Side-chain swaps in a minibinder against an Ekhidna carboxypeptidase-like regulatory domain-containing protein

The starting design is a 79-residue minibinder that lays four strands against a carboxypeptidase-like regulatory domain-containing protein from Ekhidna sp. All structures here are computed models, and all binding outcomes are predictions drawn from them, not measurements.

Target, possibly one domain of the full protein: MRILTVLAVLFIGSALNQTADAQLLPTKLRVTVIDGLGNFVEGATVSIYENEADYRASENAVSTMTTDKKGRVTFKDVKPVSYYIEATFDGKNNNGEGVMTSELSEGKINKVNTVIE

Starting binder: DDDDDDFKPTGAYTFTLKVTDENGITTIYTLTIFVFENKKGKIKYLLYLKIRIYDKNGNLIKKKSFTKEIDDGDDDDDQ

Predicted starting complex, target first:
């Protein structure tokens, strides 16, 4: 039954606008930082990059955030592409190859883990 | 909305395999299985594969890592 959808249409005096908004949900990337013992790492610096050269140089990050008490950051409104993830905390890092996400799913919260040591 | 409950680490199990080819190139594979459990008894695993490649002189020439999370019976390909 689509009654809740019909009620949403009531505020949809902007139905044309809503269609665009409803189909353009932001793409998000959540990164969880874990240490070599499996602990979630609060206060880790997480940067994402669109290409390998920027990642290797640690330059031109798309965005940089610090992990919360659950070891998480969420990068909002990212592109549905692959990103390189750099995470650092207390002299530990996740540097190397293979730290690239798969192509992110558009309009979803894409959840990934990275390990620092 | 993030529905991850308060999972806590309950274990980490590490397995290592070393392979040296005919040119003296050594590859070390290290698999760590992290185990997490929440208050409801649900279990998650994080598979962490580390790959280290050394030249014939023992110098590290490449390092790679991959992760895969596996929920309690679910197949999850989030990376």
């Amino acid at each position: 039954m689509r009654i809740l959808t019909v009620l949403a249409v009531l505020f949809i005096g902007s139905a044309l606008n809503q269609t665009a908004d409803a189909q353009l949900l932001p793409t998000k990337l959540r990164v969880t930082v874990i240490d070599g013992l499996g602990n979630f790492v609060e206060g880790a610096t997480v940067s994402i990059y669109e290409n390998e050269a920027d990642y290797r140089a640690s330059e031109n990050a798309v965005s940089t955030m610090t992990t919360d008490k659950k070891g998480r950051v969420t990068f909002k409104d990212v592109k549905p592409v692959s990103y390189y993830i750099e995470a650092t905390f207390d002299g530990k890092n996740n540097n190397g190859e293979g730290v690239m996400t798969s192509e992110l799913s558009e309009g979803k919260i894409n959840k990934v883990n990275t390990v620092i040591e | 909305d993030d529905d991850d409950d308060d999972f806590k680490p309950t274990g980490a199990y590490t397995f290592t395999l070393k392979v040296t080819d005919e040119n003296g190139i050594t590859t070390i594979y290290t698999l760590t299985i992290f185990v997490f459990e929440n208050k409801k008894g649900k279990i998650k695993y994080l598979l962490y594969l580390k790959i280290r490649i050394y030249d014939k002189n023992g110098n590290l020439i490449k390092k790679k890592s991959f992760t895969k999370e596996i929920d309690d019976g679910d197949d999850d390909d989030d990376q």

The binder's Pro9, Phe34 and Phe36 cover the target loop from Gly36 to Phe40. On the third strand, Leu46 rests against target Asn113, Tyr48 against Val115 and Glu117, and Lys50 pairs with Glu117. The fourth strand hydrogen-bonds to target Asn95 and Asn113, while the acidic N-terminal tail forms salt bridges with target Arg30, Lys70 and Arg72. Each step makes swaps in the best binder so far, called the template.

Step 1 combines L46Y and D78E, and predicted binding worsens sharply. Leu46 lay against target Asn113, whereas Asp78 had no stable partner. The variant cannot be placed reliably on the target, so crowding by the larger tyrosine is only a possibility. The template remains the starting design.

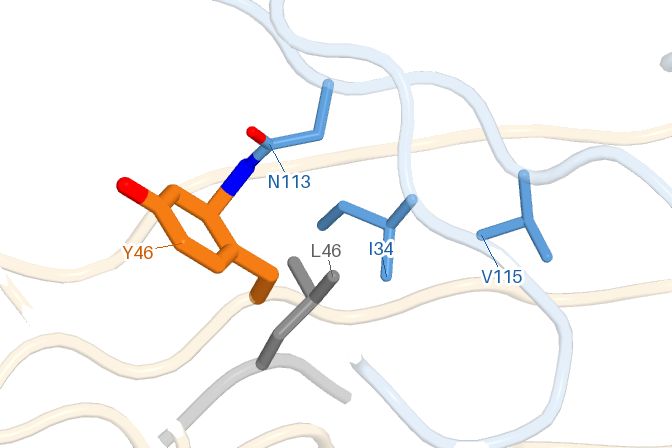
L46Y, with the old side chain in gray, the new one in orange, and target Ile34, Asn113 and Val115 in blue. These views use one predicted model apiece and draw its polar contacts as dashes; the description keeps to bonds found in a majority of the models.

Step 2 makes the swaps P9T and K64A, and the modeled hold on the target is neither tighter nor looser. On the first strand, Thr9 keeps proline's contact with target Gly38 and adds a hydrogen bond to its backbone. On the fourth, Ala64 settles against target Glu97, which lysine only grazed. Binder Phe34 loses target Val115, perhaps offsetting these gains. Neither swap is kept.

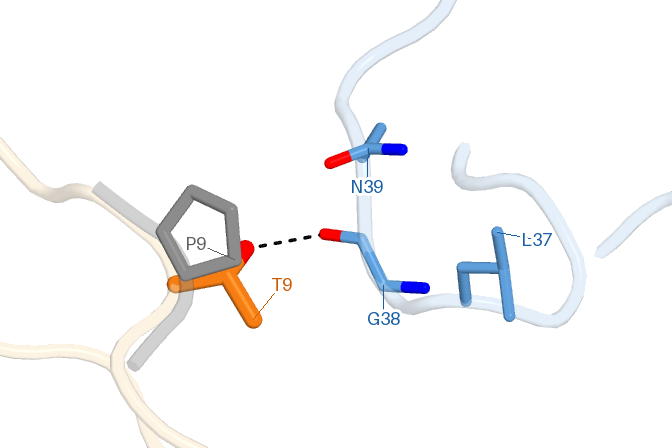
P9T beside target Leu37, Gly38 and Asn39.

In step 3, Y48W and K64H are about neutral for predicted affinity. Trp48 still covers target Val115 and Glu117 and also reaches Gly36, but gives up tyrosine's hydrogen bond to Glu117. A new salt bridge from binder Arg52 to that glutamate may compensate, and His64 leans on target Glu97. The template is unchanged.

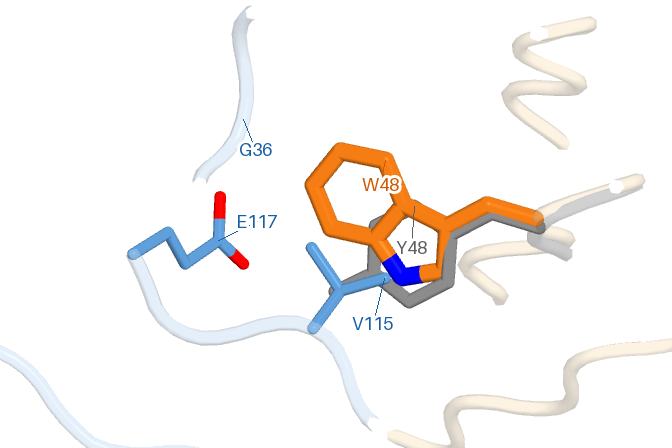
Y48W with target Gly36, Val115 and Glu117.

With K62H and Q79T in step 4, predicted binding holds. Neither lysine nor histidine at fourth-strand position 62 engages the target consistently, and the terminal Thr79 loses only glutamine's faint contacts with target Ser102, Val112 and Asn113. Both swaps are set aside.

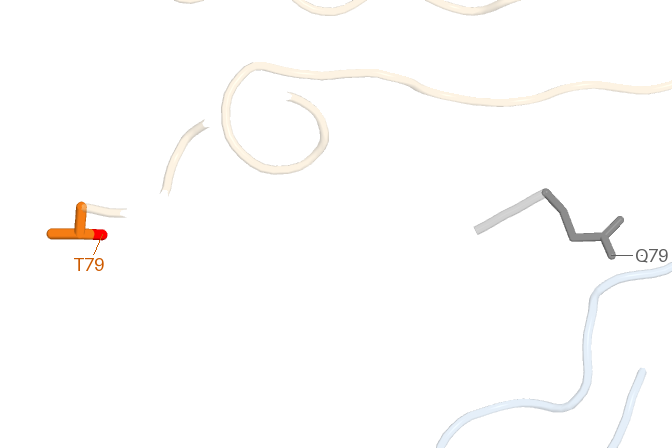
Q79T, with the old binder laid onto the new pose and no target residue near enough to draw.

Step 5 introduces D2L and F7Y, leaving the computed hold about the same. Leu2 gives up the salt bridges to target Arg30 and Arg72, Tyr7 skims target Phe40 as phenylalanine did, and the binder shifts. These bridges seem to contribute little, as is common for exposed charge pairs on a flexible tail. The template stands.

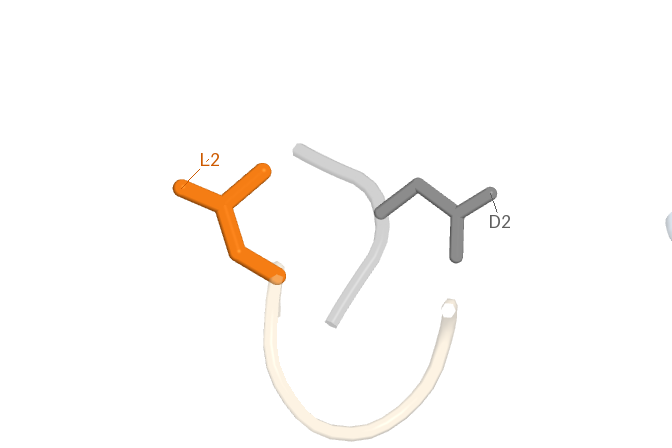
D2L, with the old binder superposed on the new pose and no target residue within drawing range.

The Y48I and S65A swaps of step 6 greatly reduce predicted affinity. No dependable pose emerges, and the pair is discarded. Ser65 only brushed target Glu97, Gly98 and Val99, so the likelier cause is Ile48, which has neither the broad ring that covered target Val115 nor the hydroxyl that bonded to Glu117.

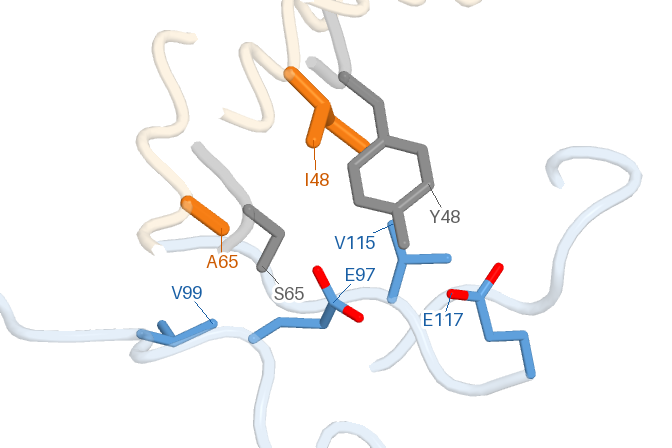
S65A and Y48I with target Glu97, Val99, Val115 and Glu117.

Modeled binding with D2K and S65T, in step 7, stays level. Thr65 forms a backbone-to-backbone hydrogen bond with target Glu97, while Lys2 loses the bridges to target Arg30 and Arg72. Tolerance of a reversed charge again suggests that position 2 matters little. Neither swap is adopted.

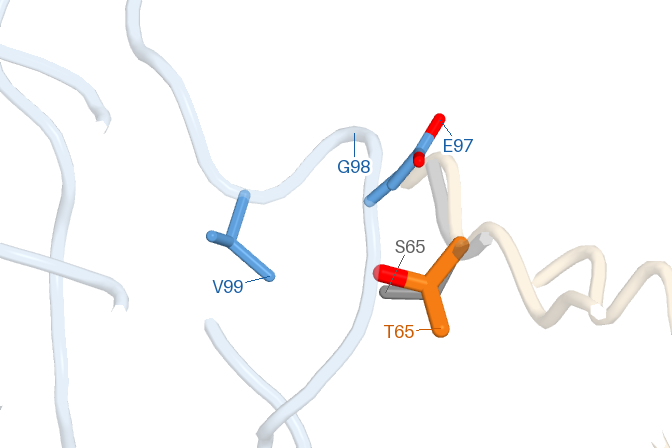
S65T beside target Glu97, Gly98 and Val99.

Step 8 brings D1N and F36Y, and the predicted hold is tighter. On the second strand, Tyr36 keeps the ring contact with target Phe40, adds one with Gly38 and hydrogen-bonds to the Gly38 backbone. Glycine leaves its backbone accessible to a hydroxyl, which plausibly explains the gain, since Asn1 merely loses a glancing contact with target Ile109. Binder Pro9 eases off target Gly38, and binder Phe34 off target Val115. Both swaps enter the template.

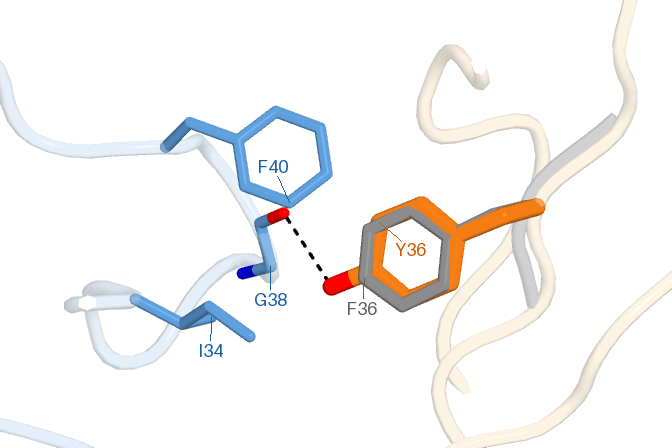
F36Y with target Ile34, Gly38 and Phe40.

In step 9, L46Y and E69M strongly reduce computed affinity. Tyr46 touches target Ile34, Asn113 and Val115 and bonds to the Asn113 backbone, but Met69, on the fourth strand, loses glutamate's hydrogen bond to Asn113. The binder moves, breaking salt bridges to target Lys70 and Arg72 and a contact with Glu97. Tyr46 has now appeared in two large setbacks, hinting that its bulk displaces the binder, though neither step isolates it. The pair is dropped.

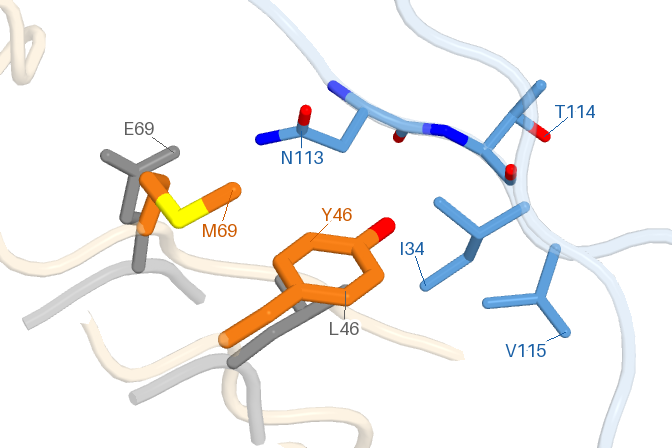
L46Y and E69M with target Ile34, Asn113, Thr114 and Val115.

Predicted binding with F34M and S65L holds in step 10. On the second strand, flexible Met34 keeps target Gly36 and Gly38 and trades Leu37 for Ile34 and Val115. Leu65 retains the backbone bond that serine now makes to target Glu97 and adds contact with Asn94. The binder resettles, with gains and losses elsewhere that apparently balance, and the template stays.

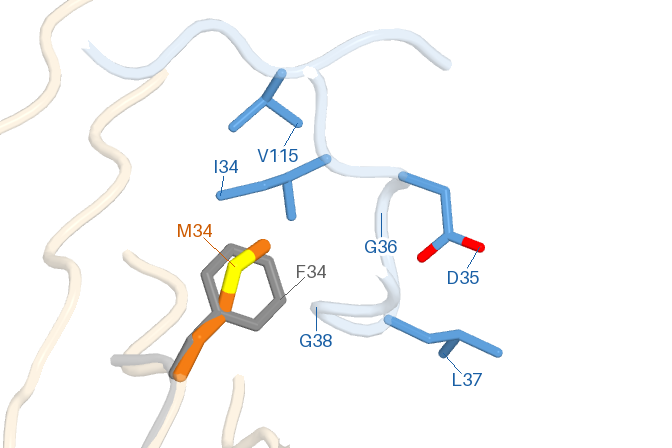
F34M with the target stretch from Ile34 to Gly38, and Val115.

Step 11 tries D6N and Y36K, and the modeled hold is far looser. Lys36 still reaches target Phe40 but loses both the packing and the hydrogen bond at Gly38. Neutral Asn6 cannot keep the salt bridge to target Lys70, and in the shifted pose binder Asp4 parts from target Arg30 and Arg72. Either swap could be responsible, and neither is retained.

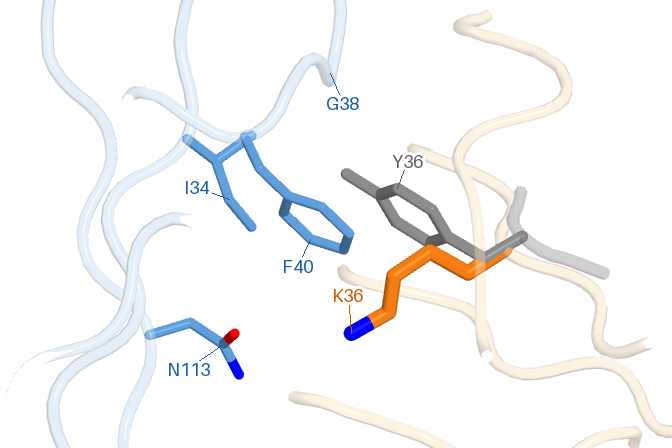
Y36K with target Ile34, Gly38, Phe40 and Asn113.

The P9V and K64A swaps of step 12 enhance predicted affinity. Val9 sits against target Gly38, which proline only grazes in this template, and Ala64 preserves lysine's contact with target Glu97. The gain comes despite binder Lys44 nearing the like-charged target Arg72. K64A was part of a neutral pair in step 2, which points toward valine, a good strand former, although the template then was different. Both swaps are carried forward.

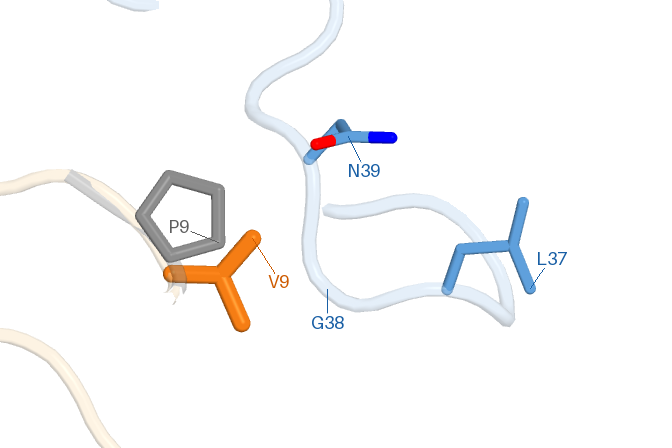
P9V beside target Leu37, Gly38 and Asn39.

With K62Q and A64R in step 13, predicted binding improves. Both positions lose contact with target Glu97, and Arg64 approaches the similarly positive target Arg56, so their own contacts do not explain the result. The benefit may lie in rearranged binder neighbors: Arg52 gains a salt bridge to target Glu97, and Lys63 now bonds to the target's Asn95 backbone and lies against Glu97, although some other contacts along this loop disappear. The variant becomes the template.

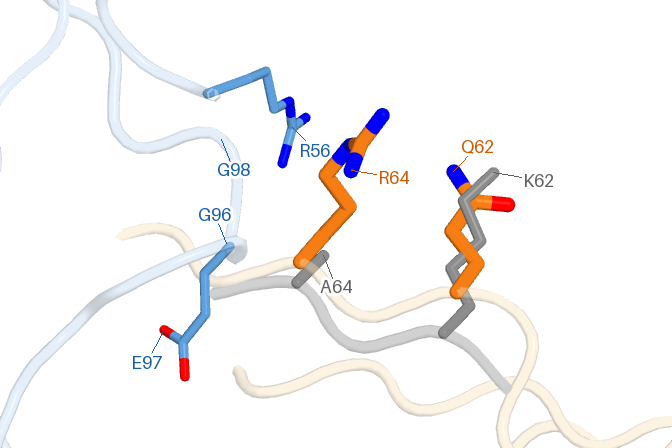
A64R and K62Q with target Arg56, Gly96, Glu97 and Gly98.

Step 14 pairs Y48F with E69R, and the expected hold is much looser. Phe48 still covers target Val115 and Glu117 but cannot hydrogen-bond to the latter, while Arg69 keeps a bond to target Asn113. The Arg52 bridge and the Lys63 bond gained in step 13 vanish. The missing hydroxyl may matter because, unlike in step 3, target Glu117 gains no substitute partner, but the charge reversal could also contribute. The template is kept.

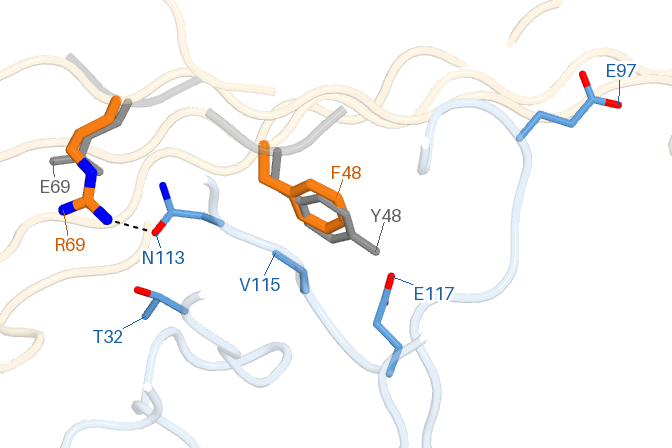
Y48F and E69R with target Thr32, Glu97, Asn113, Val115 and Glu117.

In step 15, V35K and Y36F greatly reduce modeled affinity. Phe36 stays against target Gly38 and Phe40 without the backbone hydrogen bond, and binder Ser65 loses a bond to target Glu97. This fits a role for the Tyr36 hydroxyl, though Lys35, which like valine makes no lasting target contact, might also unsettle the second strand. Both swaps are rejected.

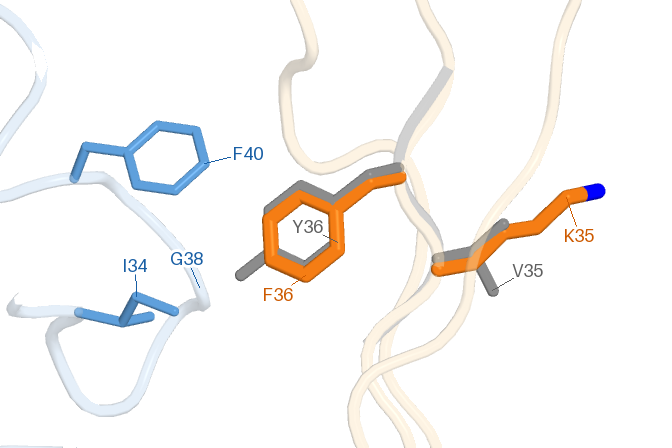
Y36F and V35K with target Ile34, Gly38 and Phe40.

Computed binding with F34E and Y36I, in step 16, worsens severely. The two rings had covered target Gly36, Leu37, Gly38 and Phe40, and the variant has no trustworthy pose. A carboxylate probably suits this largely nonpolar patch poorly, and isoleucine cannot supply tyrosine's hydrogen bond. The template is unchanged.

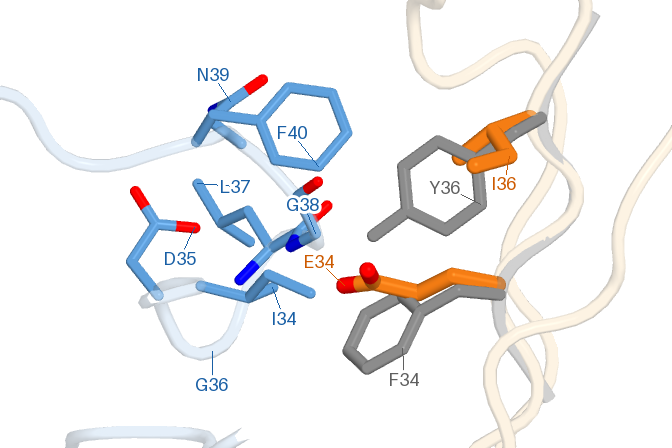
F34E and Y36I, laid onto the earlier design's pose, with target Ile34 through Phe40.

Step 17 makes the swaps F34Y and K63S, and the predicted hold is looser. Tyr34 keeps phenylalanine's contacts and adds a hydrogen bond to the target's Gly36 backbone. Short Ser63, however, loses target Asn95 and Gly96 and scarcely reaches Glu97, while binder Arg52 and Ser65 lose their polar links to Glu97. These losses may outweigh the new bond, and neither swap is kept.

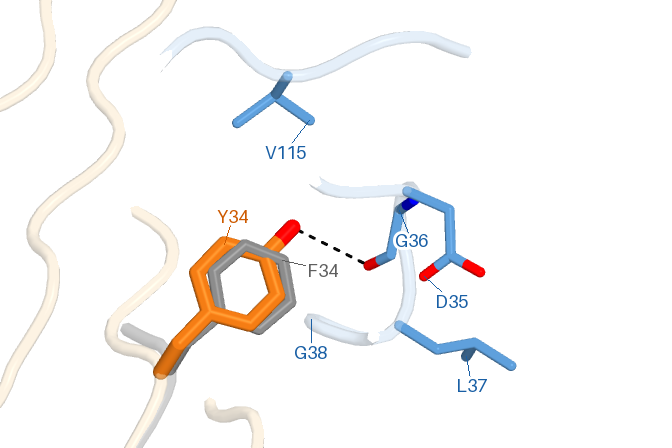
F34Y with target Asp35, Gly36, Leu37, Gly38 and Val115.

The D3W and T67S swaps of step 18 sharply reduce predicted affinity. On the fourth strand, Ser67 keeps the bond to the target's Asn113 backbone but, lacking threonine's methyl group, no longer nestles against that residue. The pose changes, and hydrogen bonds to target Asn95 and Glu97 break. Position 3 has no regular target partner before or after, making Ser67 the likelier cause, though an indirect effect of Trp3 is possible. The template stands.

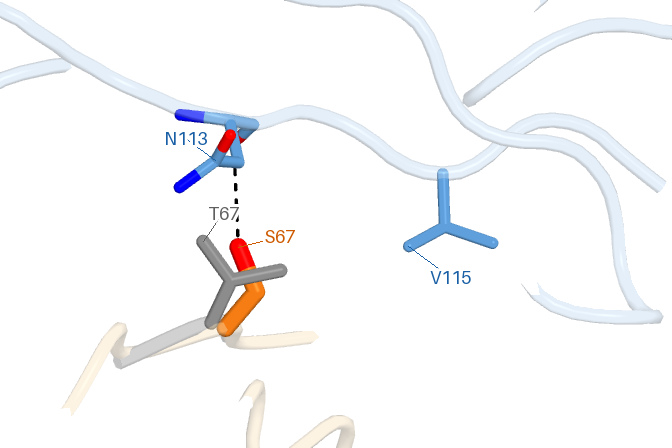
T67S beside target Asn113 and Val115.

The best design overall is the template from step 13, which differs from the start by D1N, P9V, F36Y, K62Q and K64R. It is predicted to bind far better than the starting design, and its interface is modeled with confidence.

Final binder: NDDDDDFKVTGAYTFTLKVTDENGITTIYTLTIFVYENKKGKIKYLLYLKIRIYDKNGNLIQKRSFTKEIDDGDDDDDQ

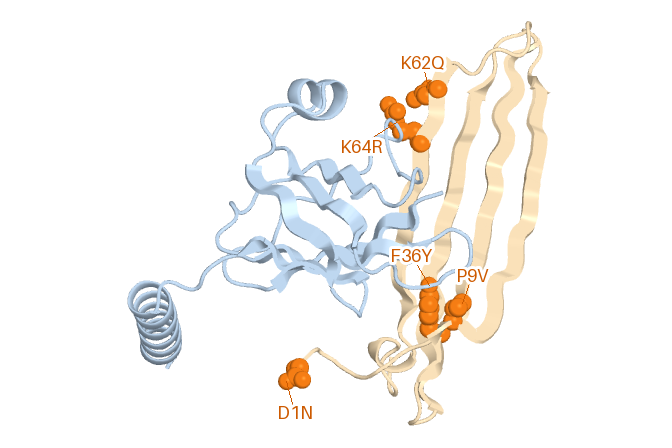
The final complex, with the target in pale blue, the binder in pale orange and side chains that differ from the start as orange spheres.

The predictions favor a binder that covers the target's Gly36 to Phe40 loop with uncharged side chains: a compact valine at 9, a hydrophobic residue such as phenylalanine or methionine at 34, and a tyrosine at 36 that both touches Phe40 and bonds to the Gly38 backbone. Over target Val115 and Glu117, they favor a large aromatic at 48, tyrosine or possibly tryptophan, with binder Lys50 supplying a countercharge. Binder Leu46, Thr67 and Glu69 suit target Asn113, while the long basic Arg52 and Lys63, together with Ser65, engage the target's Asn95 to Glu97 loop.

Binder positions 2, 7 and 79 appear permissive. Bearing in mind that every swap comes with a partner, the predictions disfavor tyrosine at 46, a negative charge at 34, replacing Tyr36, isoleucine or phenylalanine at 48, shortening to serine at 63 or 67, and methionine or arginine at 69. Added local contacts appear to be worth little when established ones are lost elsewhere.